The target is a DUF2218 domain-containing protein from Acinetobacter.

Target sequence: MNKISELRIDTVNAEKIIKKLTNHWRHKMAIEQYNDTFKIPFSKEINVFLTAYPDHLAAKVESENHEQLIETENVVLSHLNRMAQQEFAATWIRLES

Starting nanobody (VHH), numbered sequentially along the chain: QVQLVESGGGSVQAGGSLRLSCAASGSTSSIYYMGWFRQAPGKEREGVAALILGNGNTYYANSVKGRFTVSLDNAKNTVYLQMNSLKPEDTALYYCAADDDGLGLFYIEKFYDYWGQGTQVTVSA

Predicted structure:
């Protein structure tokens, strides 16, 4: 029973940001790429997906635990901000009621 | 570089208490998270507790919630693990770990960059 959260960041730099982040994290995680989507396995229970589009960056967090979901959302966004050297005004949308 | 030194381990009867200390030295202003891990003989190392240095938020494994408390002394750059109501299954080598990248929100060992050498805790029936 996975919890899912999604984030949309309007940017023309999605590919650049994702490459910086995946290069930053590849020493700690076995990052997989499927077309334009990168799967970043934080743990057996927590997976992060980043997808580059020409006009936005899409991020998804899947977790088995609500508290882990929220903590992972914060980690992902804070690192996206660091890679882009700006603070994105974006809000996570949780897909379960 | 960050160096971590654990202390306070020892032997105790079930139901007893111990307080572990982890003193951090070196480039400590860059540390985001500190946590405690433990490894019993023949087992994988597992997360026990973690603390976010910036806001003091704490996280605990379900097996230790209500019995263990992690706390910080900023003046001494020291994190403590207060272990109450100890059980034989708490017997393990306890490690202090630190993260300078902000990935240590979870007690997932691959996210921690610095590790102490461990201090032994033995709980007898």
């Amino acid at each position: 029973m996975n919890k899912i959260s999604e984030l949309r960041i309007d940017t023309v730099n999605a590919e650049k940001i994702i490459k910086k982040l995946t290069n930053h994290w590849r020493h700690k995680m076995a990052i997989e790429q499927y077309n334009d989507t990168f799967k970043i396995p934080f743990s057996k229970e927590i997976n992060v997906f980043l997808t580059a589009y020409p006009d936005h960056l899409a991020a998804k967090v899947e977790s088995e635990n609500h508290e882990q979901l929220i903590e992972t959302e914060n980690v992902v966004l804070s690192h996206l901000n660091r890679m882009a050297q700006q603070e994105f005004a974006a809000t996570w949308i949780r897909l379960e009621s | 570089q960050v160096q971590l030194v654990e202390s306070g381990g020892g032997s105790v009867q079930a139901g007893g208490s111990l307080r572990l200390s982890c003193a951090a030295s070196g480039s400590t202003s860059s540390i985001y998270y500190m946590g405690w891990f433990r490894q019993a003989p023949g087992k994988e190392r597992e997360g026990v507790a973690a603390l976010i240095l910036g806001n003091g938020n704490t996280y605990y494994a379900n097996s230790v919630k209500g019995r263990f408390t992690v706390s910080l002394d900023n003046a001494k750059n020291t994190v403590y693990l207060q272990m109450n109501s100890l059980k034989p299954e708490d017997t393990a080598l306890y490690y202090c770990a630190a993260d300078d990248d902000g990935l240590g929100l979870f007690y997932i060992e691959k996210f921690y960059d610095y590790w102490g050498q461990g201090t032994q805790v033995t709980v007898s029936a």

All structures and effects described here are computed rather than measured, with each outcome based on how a predicted interface scores.

The first candidate carries I52R, in the binder's CDR2, and it scores above the starting design. The start cannot be placed on the target with confidence, so there are no I52 contacts to compare, and the new arginine has no consistent partner on the target. The contacts leave the gain unexplained. This candidate becomes the template, the best design so far, on which further changes are made.

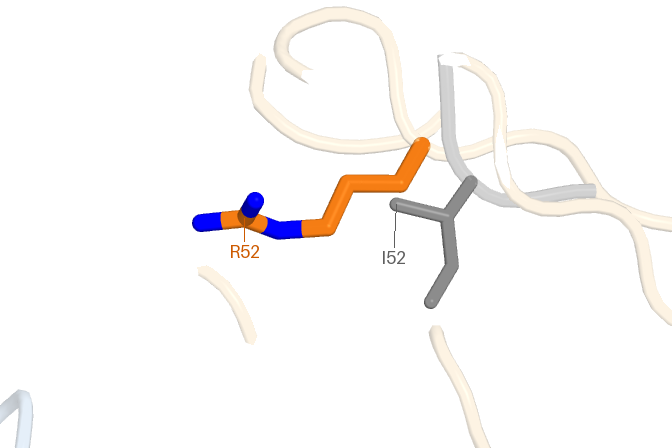
Close-up of I52R, with the old side chain gray and the new one orange; target residues are blue in close-ups, but none is near enough to appear here. Each close-up shows one of several predicted models, with close polar atoms joined by dashes; the discussion ignores those that don't recur across predictions.

With L103E, in CDR3, predicted binding is improved. The leucine lies against target W25 and F42, whereas the glutamate only grazes target V75, S78, H79 and R82. Elsewhere, salt bridges form from binder E44 to target K44 and from binder D100 to target K28, although E44 also comes near the like charge of target E45. Backbone-mediated hydrogen bonds from binder D101 to target H79 and from binder K110 to target F42 are lost. A charged side chain probably avoids the aromatic patch, letting the loop settle differently. E103 is carried forward.

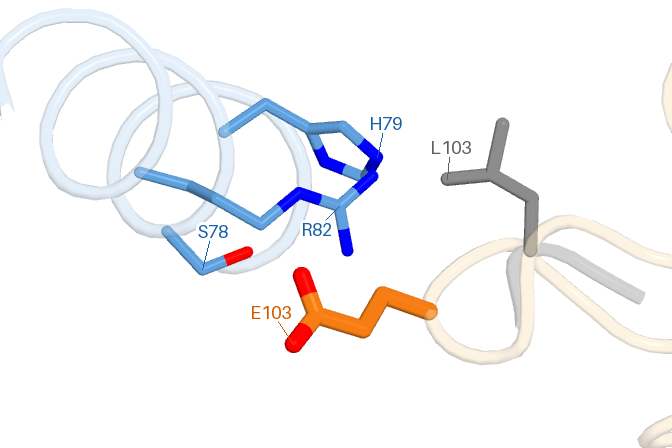
L103E beside target S78, H79 and R82, with the old binder laid onto the new pose.

Removing that charge with E103Q gives what is expected to be a much weaker binder. The glutamine hydrogen-bonds to target W25 and the pose shifts. Binder Y59 meets target E71 and the backbone-mediated bonds just lost return, while binder D100 loses its salt bridge to target K28 and binder D101 its hydrogen bond to W25. Since glutamine and glutamate are almost the same shape, the charge seems to be what favors the template's arrangement. E103 stays.

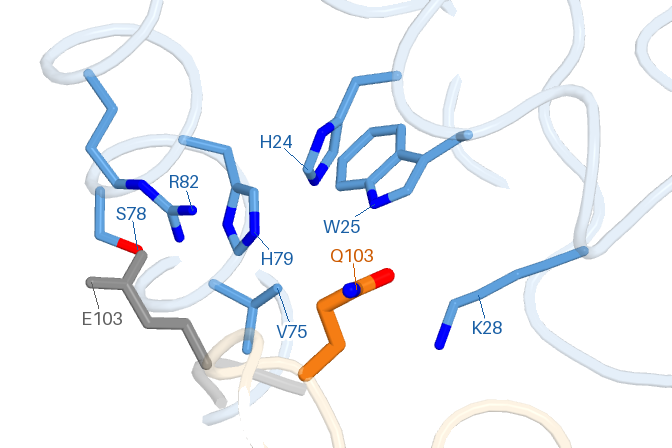
E103Q among target H24, W25, K28, H79 and R82.

D101W, also in CDR3, is predicted to be very harmful. The aspartate hydrogen-bonds to target H24, W25 and H79 and forms a salt bridge with R82. Tryptophan rests on H24 and makes only backbone-mediated hydrogen bonds, with H24 and R82, and the bridge from binder D100 to target K28 disappears too. A small carboxylate appears to suit this cluster of hydrogen-bond donors far better than a bulky neutral ring, and the template keeps D101.

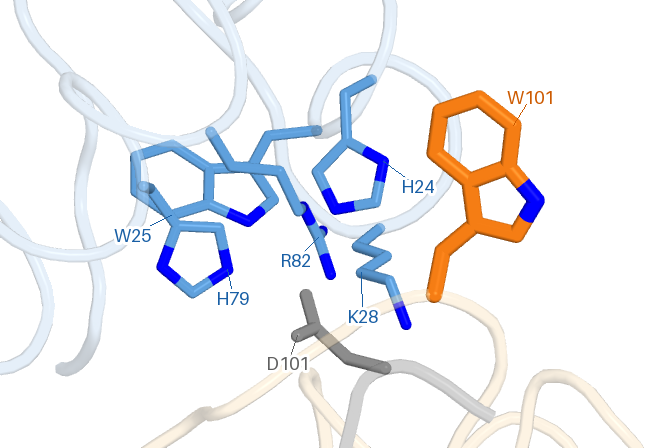
D101W with target H24, W25, K28, H79 and R82.

The next candidate combines G102E and I108V in CDR3, and it scores above the template. Glycine 102 has no regular contact, while the glutamate brushes target R82, a plausible attraction between opposite charges. At binder position 108, valine sits against target F42 just as isoleucine does. This comparison alone cannot say which change is responsible. Both go into the template.

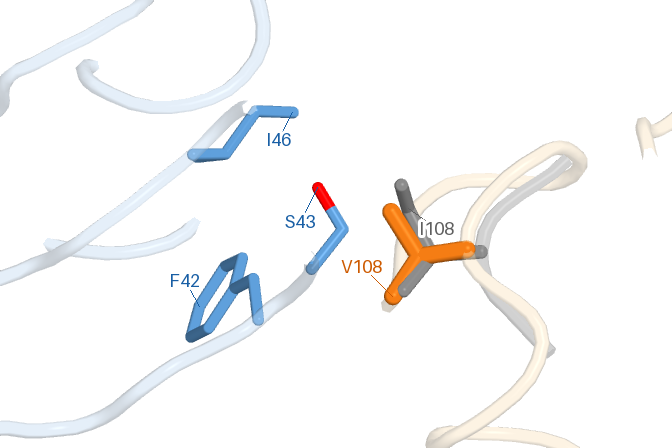
I108V next to target F42, S43 and I46.

Predicted binding is sharply reduced by L105Q. This CDR3 leucine nestles against target F42 and the helix residues E71, T72 and V75; with glutamine, the nanobody no longer has a reliable predicted placement. The likely reason is that leucine covers a largely nonpolar surface, where an amide would have to shed water without finding good replacement partners. L105 is retained.

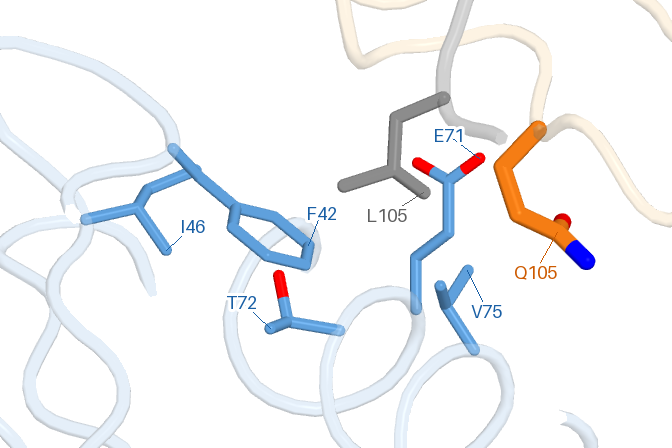
L105Q with target F42, I46, E71, T72 and V75.

F111Y adds a hydroxyl to a CDR3 ring, and the candidate scores far below the template. Phenylalanine fits among target W25, K28, M29 and F42, with a backbone hydrogen bond to K28. Tyrosine keeps most of this and adds hydrogen bonds to target W25 and H79, but loses touch with M29. The pocket may have too little room for the hydroxyl, or burying it may cost more than the new bonds repay. The change is dropped.

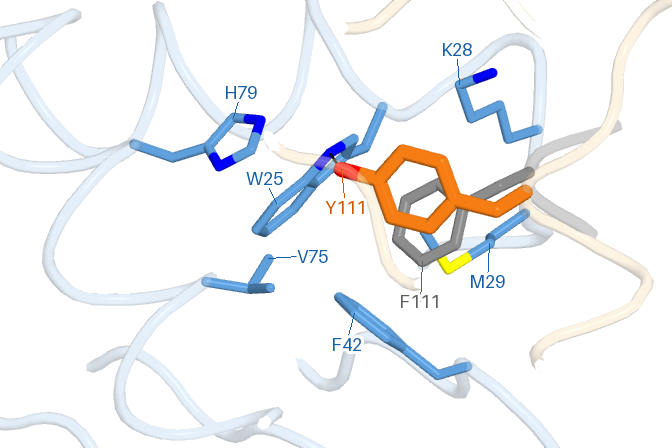
F111Y surrounded by target W25, K28, M29, F42 and H79.

Restoring isoleucine with V108I leaves predicted binding essentially unchanged. Either side chain leans on target F42, and the loss of close packing between binder E44 and target K44 has no evident cost. This candidate also amounts to G102E without I108V, which suggests that the glutamate supplied the gain from that pair. The template keeps V108.

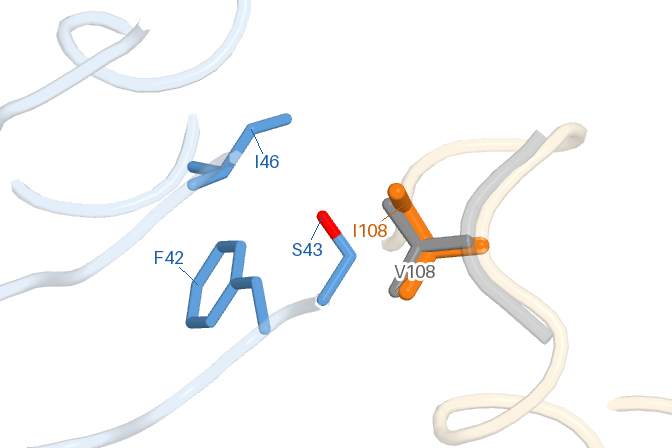
V108I beside target F42, S43 and I46.

An aromatic ring at the same position, V108F, is predicted to be very harmful. Phenylalanine still meets target F42 and reaches further, to I46 and Q68, so lost contacts are not the explanation. Given that valine and isoleucine are interchangeable here, the site seems to prefer a compact, branched side chain, and a rigid ring may be hard to accommodate. Valine remains.

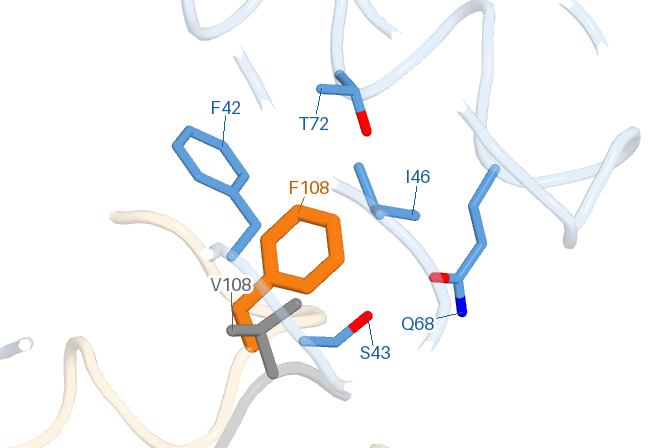
V108F with target F42, I46, Q68 and T72.

Shortening the acid with E102D is predicted to be harmless, though no improvement. Glutamate makes only glancing contact with target R82, while aspartate forms a salt bridge with it. Perhaps a negative charge near the arginine is enough, and its exact geometry matters little. E102 stays in the template.

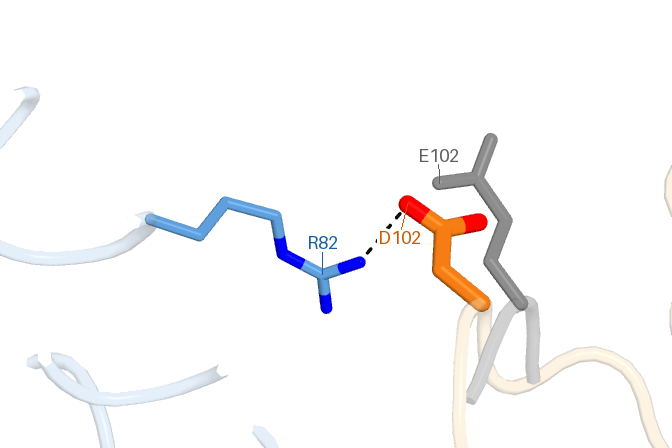
E102D and target R82.

K110N, in CDR3, scores about level with the template. The lysine lies along target M29 and hydrogen-bonds to the backbone of target P41. Asparagine preserves both interactions and adds packing and a backbone hydrogen bond with target F42, while binder E44 loses its packing against target K44. The positive charge looks dispensable in this candidate, but the added contacts bring no net benefit, so K110 is kept.

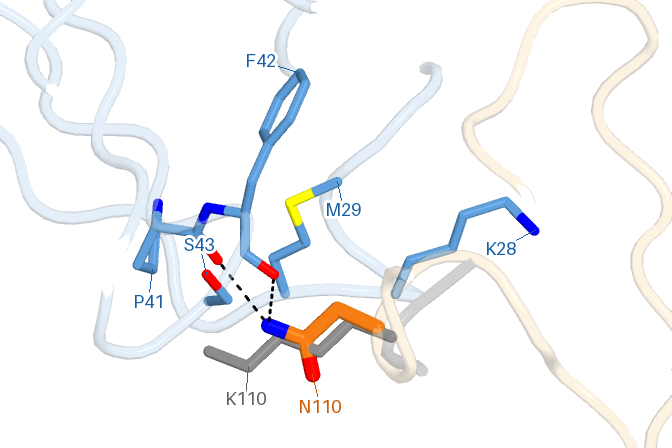
K110N near target K28, M29, P41 and F42.

Making E102G and E103I together yields a candidate expected to be a far weaker binder. Position 102 trades a light touch on target R82 for one on H79. E103, which in the current template hydrogen-bonds to target S78, gives way to an isoleucine lying against target W25 and F42. The pose shifts: binder D101 gains a backbone hydrogen bond with R82, but binder D99 loses its salt bridge to target K28, binder Y107 its hydrogen bond to target E71, and binder E44 its packing against target K44.

Neither change can take the blame alone, and neither is kept. Still, leucine, glutamine and isoleucine at 103 all contact W25, each in a design that scores below its glutamate counterpart. That pattern suggests the loop does better when this residue stays off the aromatic patch.

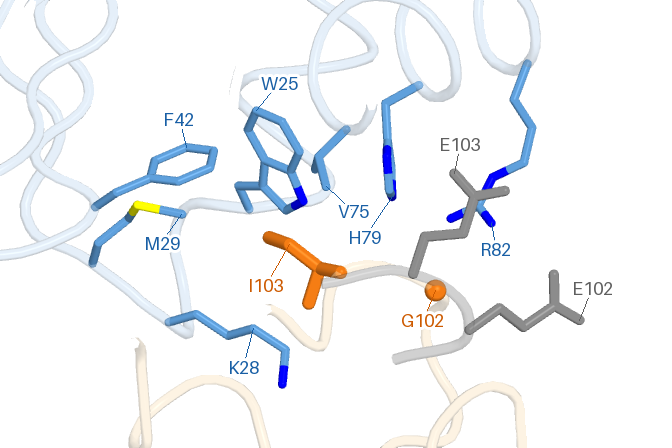
E102G and E103I with target W25, F42, H79 and R82.

With Y107W, in CDR3, predicted binding is reduced. Tyrosine rests against target Q68 and E71 and hydrogen-bonds to E71. Tryptophan maintains the packing but lacks that bond. Either the missing bond or the larger ring could be responsible, and this candidate does not separate the two. The tyrosine stays.

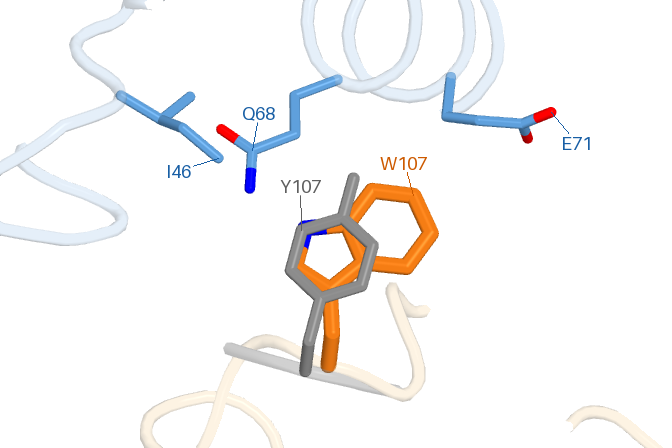
Y107W beside target I46, Q68 and E71.

Going smaller with Y107S also scores below the template. Serine has a hydroxyl but is apparently too short to reach target Q68 or E71, and it makes no lasting contact. Binder D99 also loses its salt bridge to target K28, and binder K110 comes away from target M29. The ring may therefore help to position the rest of the loop. Y107 is again retained.

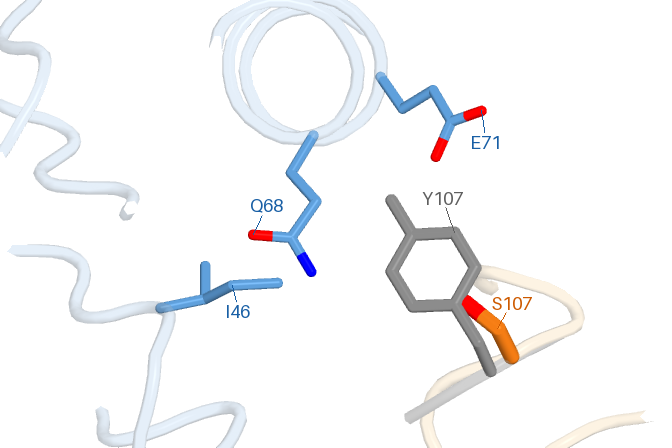
Y107S beside target I46, Q68 and E71.

K110Q is predicted to be harmful and is not adopted. Like lysine, glutamine touches target M29 and hydrogen-bonds to the backbone of target P41, so the contacts do not account for the drop. Loss of charge is not a sufficient explanation either, because neutral asparagine is tolerated.

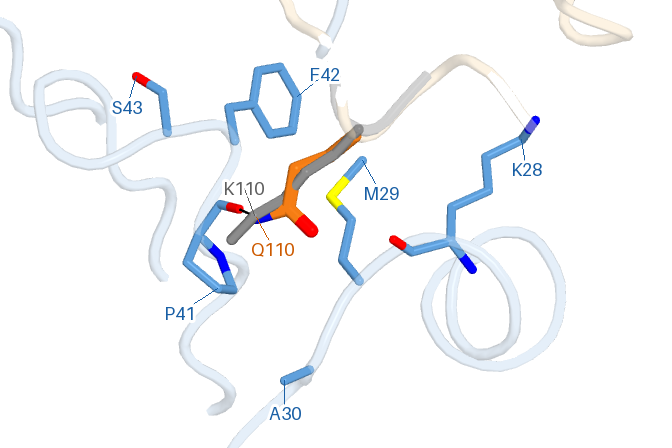
K110Q near target K28, M29, P41 and F42.

The candidate with G104I, in CDR3, is expected to be a stronger binder. Both glycine and isoleucine only skim target V75, so no new contact explains the result. One possibility is that replacing flexible glycine with a beta-branched residue restricts the backbone and steadies the neighboring binder L105. I104 joins the template.

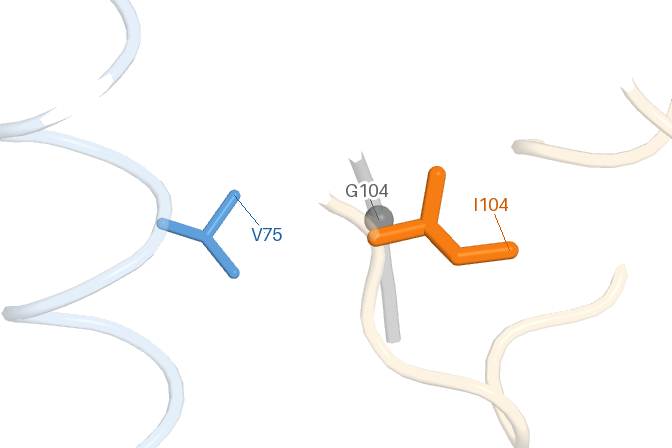
G104I and target V75.

F111K greatly reduces predicted binding. In the template, phenylalanine is enclosed by target W25, M29 and F42 and has a backbone hydrogen bond with target K28. With lysine, no trustworthy pose is predicted. Placing a charge among these nonpolar side chains, close to a target lysine, is probably costly. Taken with the tyrosine result, this points to a pocket that prefers a plain hydrophobic ring, and F111 stays.

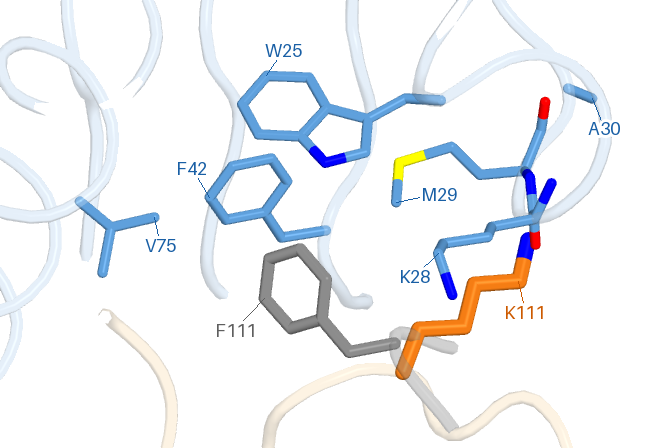
F111K laid onto the earlier design's pose, with target W25, K28, M29 and F42.

D101W is tried again on the updated template, and it scores below it. Aspartate here hydrogen-bonds to target H24 and H79 and pairs with the charge of R82. Tryptophan spreads over target H24, H79, R82 and M83 and keeps a hydrogen bond to H79, while binder E103 gains one to target S78. The penalty is smaller than before, possibly thanks to the broader packing, but in neither background does the ring seem to make up for the salt bridge. D101 is kept.

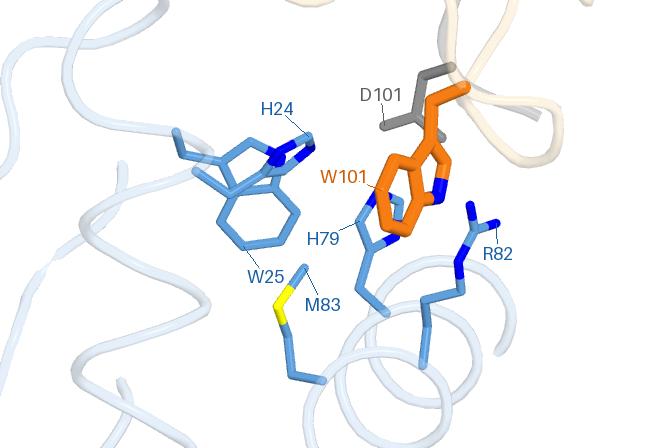
D101W with target H24, W25, H79, R82 and M83.

Removing the tyrosine hydroxyl with Y107F leaves predicted binding about the same. Tyrosine touches target Q68 and hydrogen-bonds to E71, whereas phenylalanine has no persistent target contact. The hydrogen bond thus looks dispensable, and its loss is unlikely to explain the tryptophan and serine results. A better fit to all three variants is that a ring of this size supports the loop's shape. The template keeps Y107.

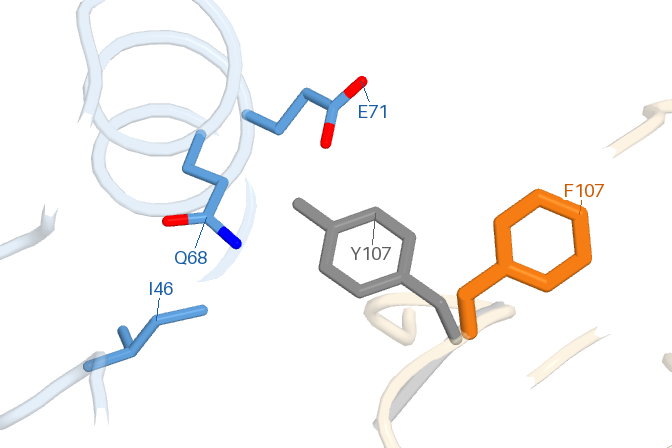
Y107F beside target I46, Q68 and E71.

The best design overall carries I52R, G102E, L103E, G104I and I108V. It scores far above the starting nanobody, and its interface is predicted with confidence.

Final sequence: QVQLVESGGGSVQAGGSLRLSCAASGSTSSIYYMGWFRQAPGKEREGVAALRLGNGNTYYANSVKGRFTVSLDNAKNTVYLQMNSLKPEDTALYYCAADDDEEILFYVEKFYDYWGQGTQVTVSA

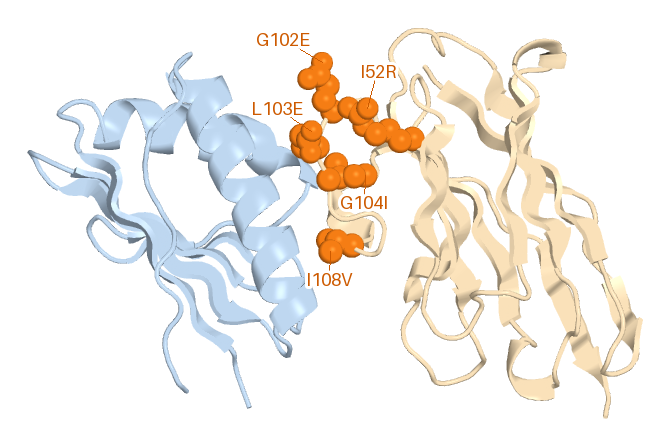
The whole final complex, with the target pale blue, the binder pale orange and the side chains that differ from the start shown as orange spheres.

Against this target, the predictions favor a CDR3 with a closely fitted hydrophobic center. That means phenylalanine at binder position 111 against target W25, M29 and F42, leucine at 105 between target F42 and the helix bearing E71, T72 and V75, and valine or isoleucine at 108 on F42.

Around that center, they favor acidic side chains facing the target's basic residues and histidines. Binder D101, which engages target H24, H79 and R82, is the best supported. Binder D99 and D113 pair with target K28, and framework E44 with target K44, though none of these is tested by a change. Glutamate is preferred at binder position 103, and either acid serves at 102. Position 107 accepts tyrosine or phenylalanine, and 110 lysine or asparagine. R52 and I104 are predicted to help despite little or no direct contact.

The predictions argue against polar or charged groups at 105 and 111, a bulky ring at 101 or 108, tryptophan or serine at 107, glutamine at 110, and neutral residues at 103 that settle against target W25. Extra contacts alone are a poor guide: the modelled interface favors side chains whose size and polarity match their site.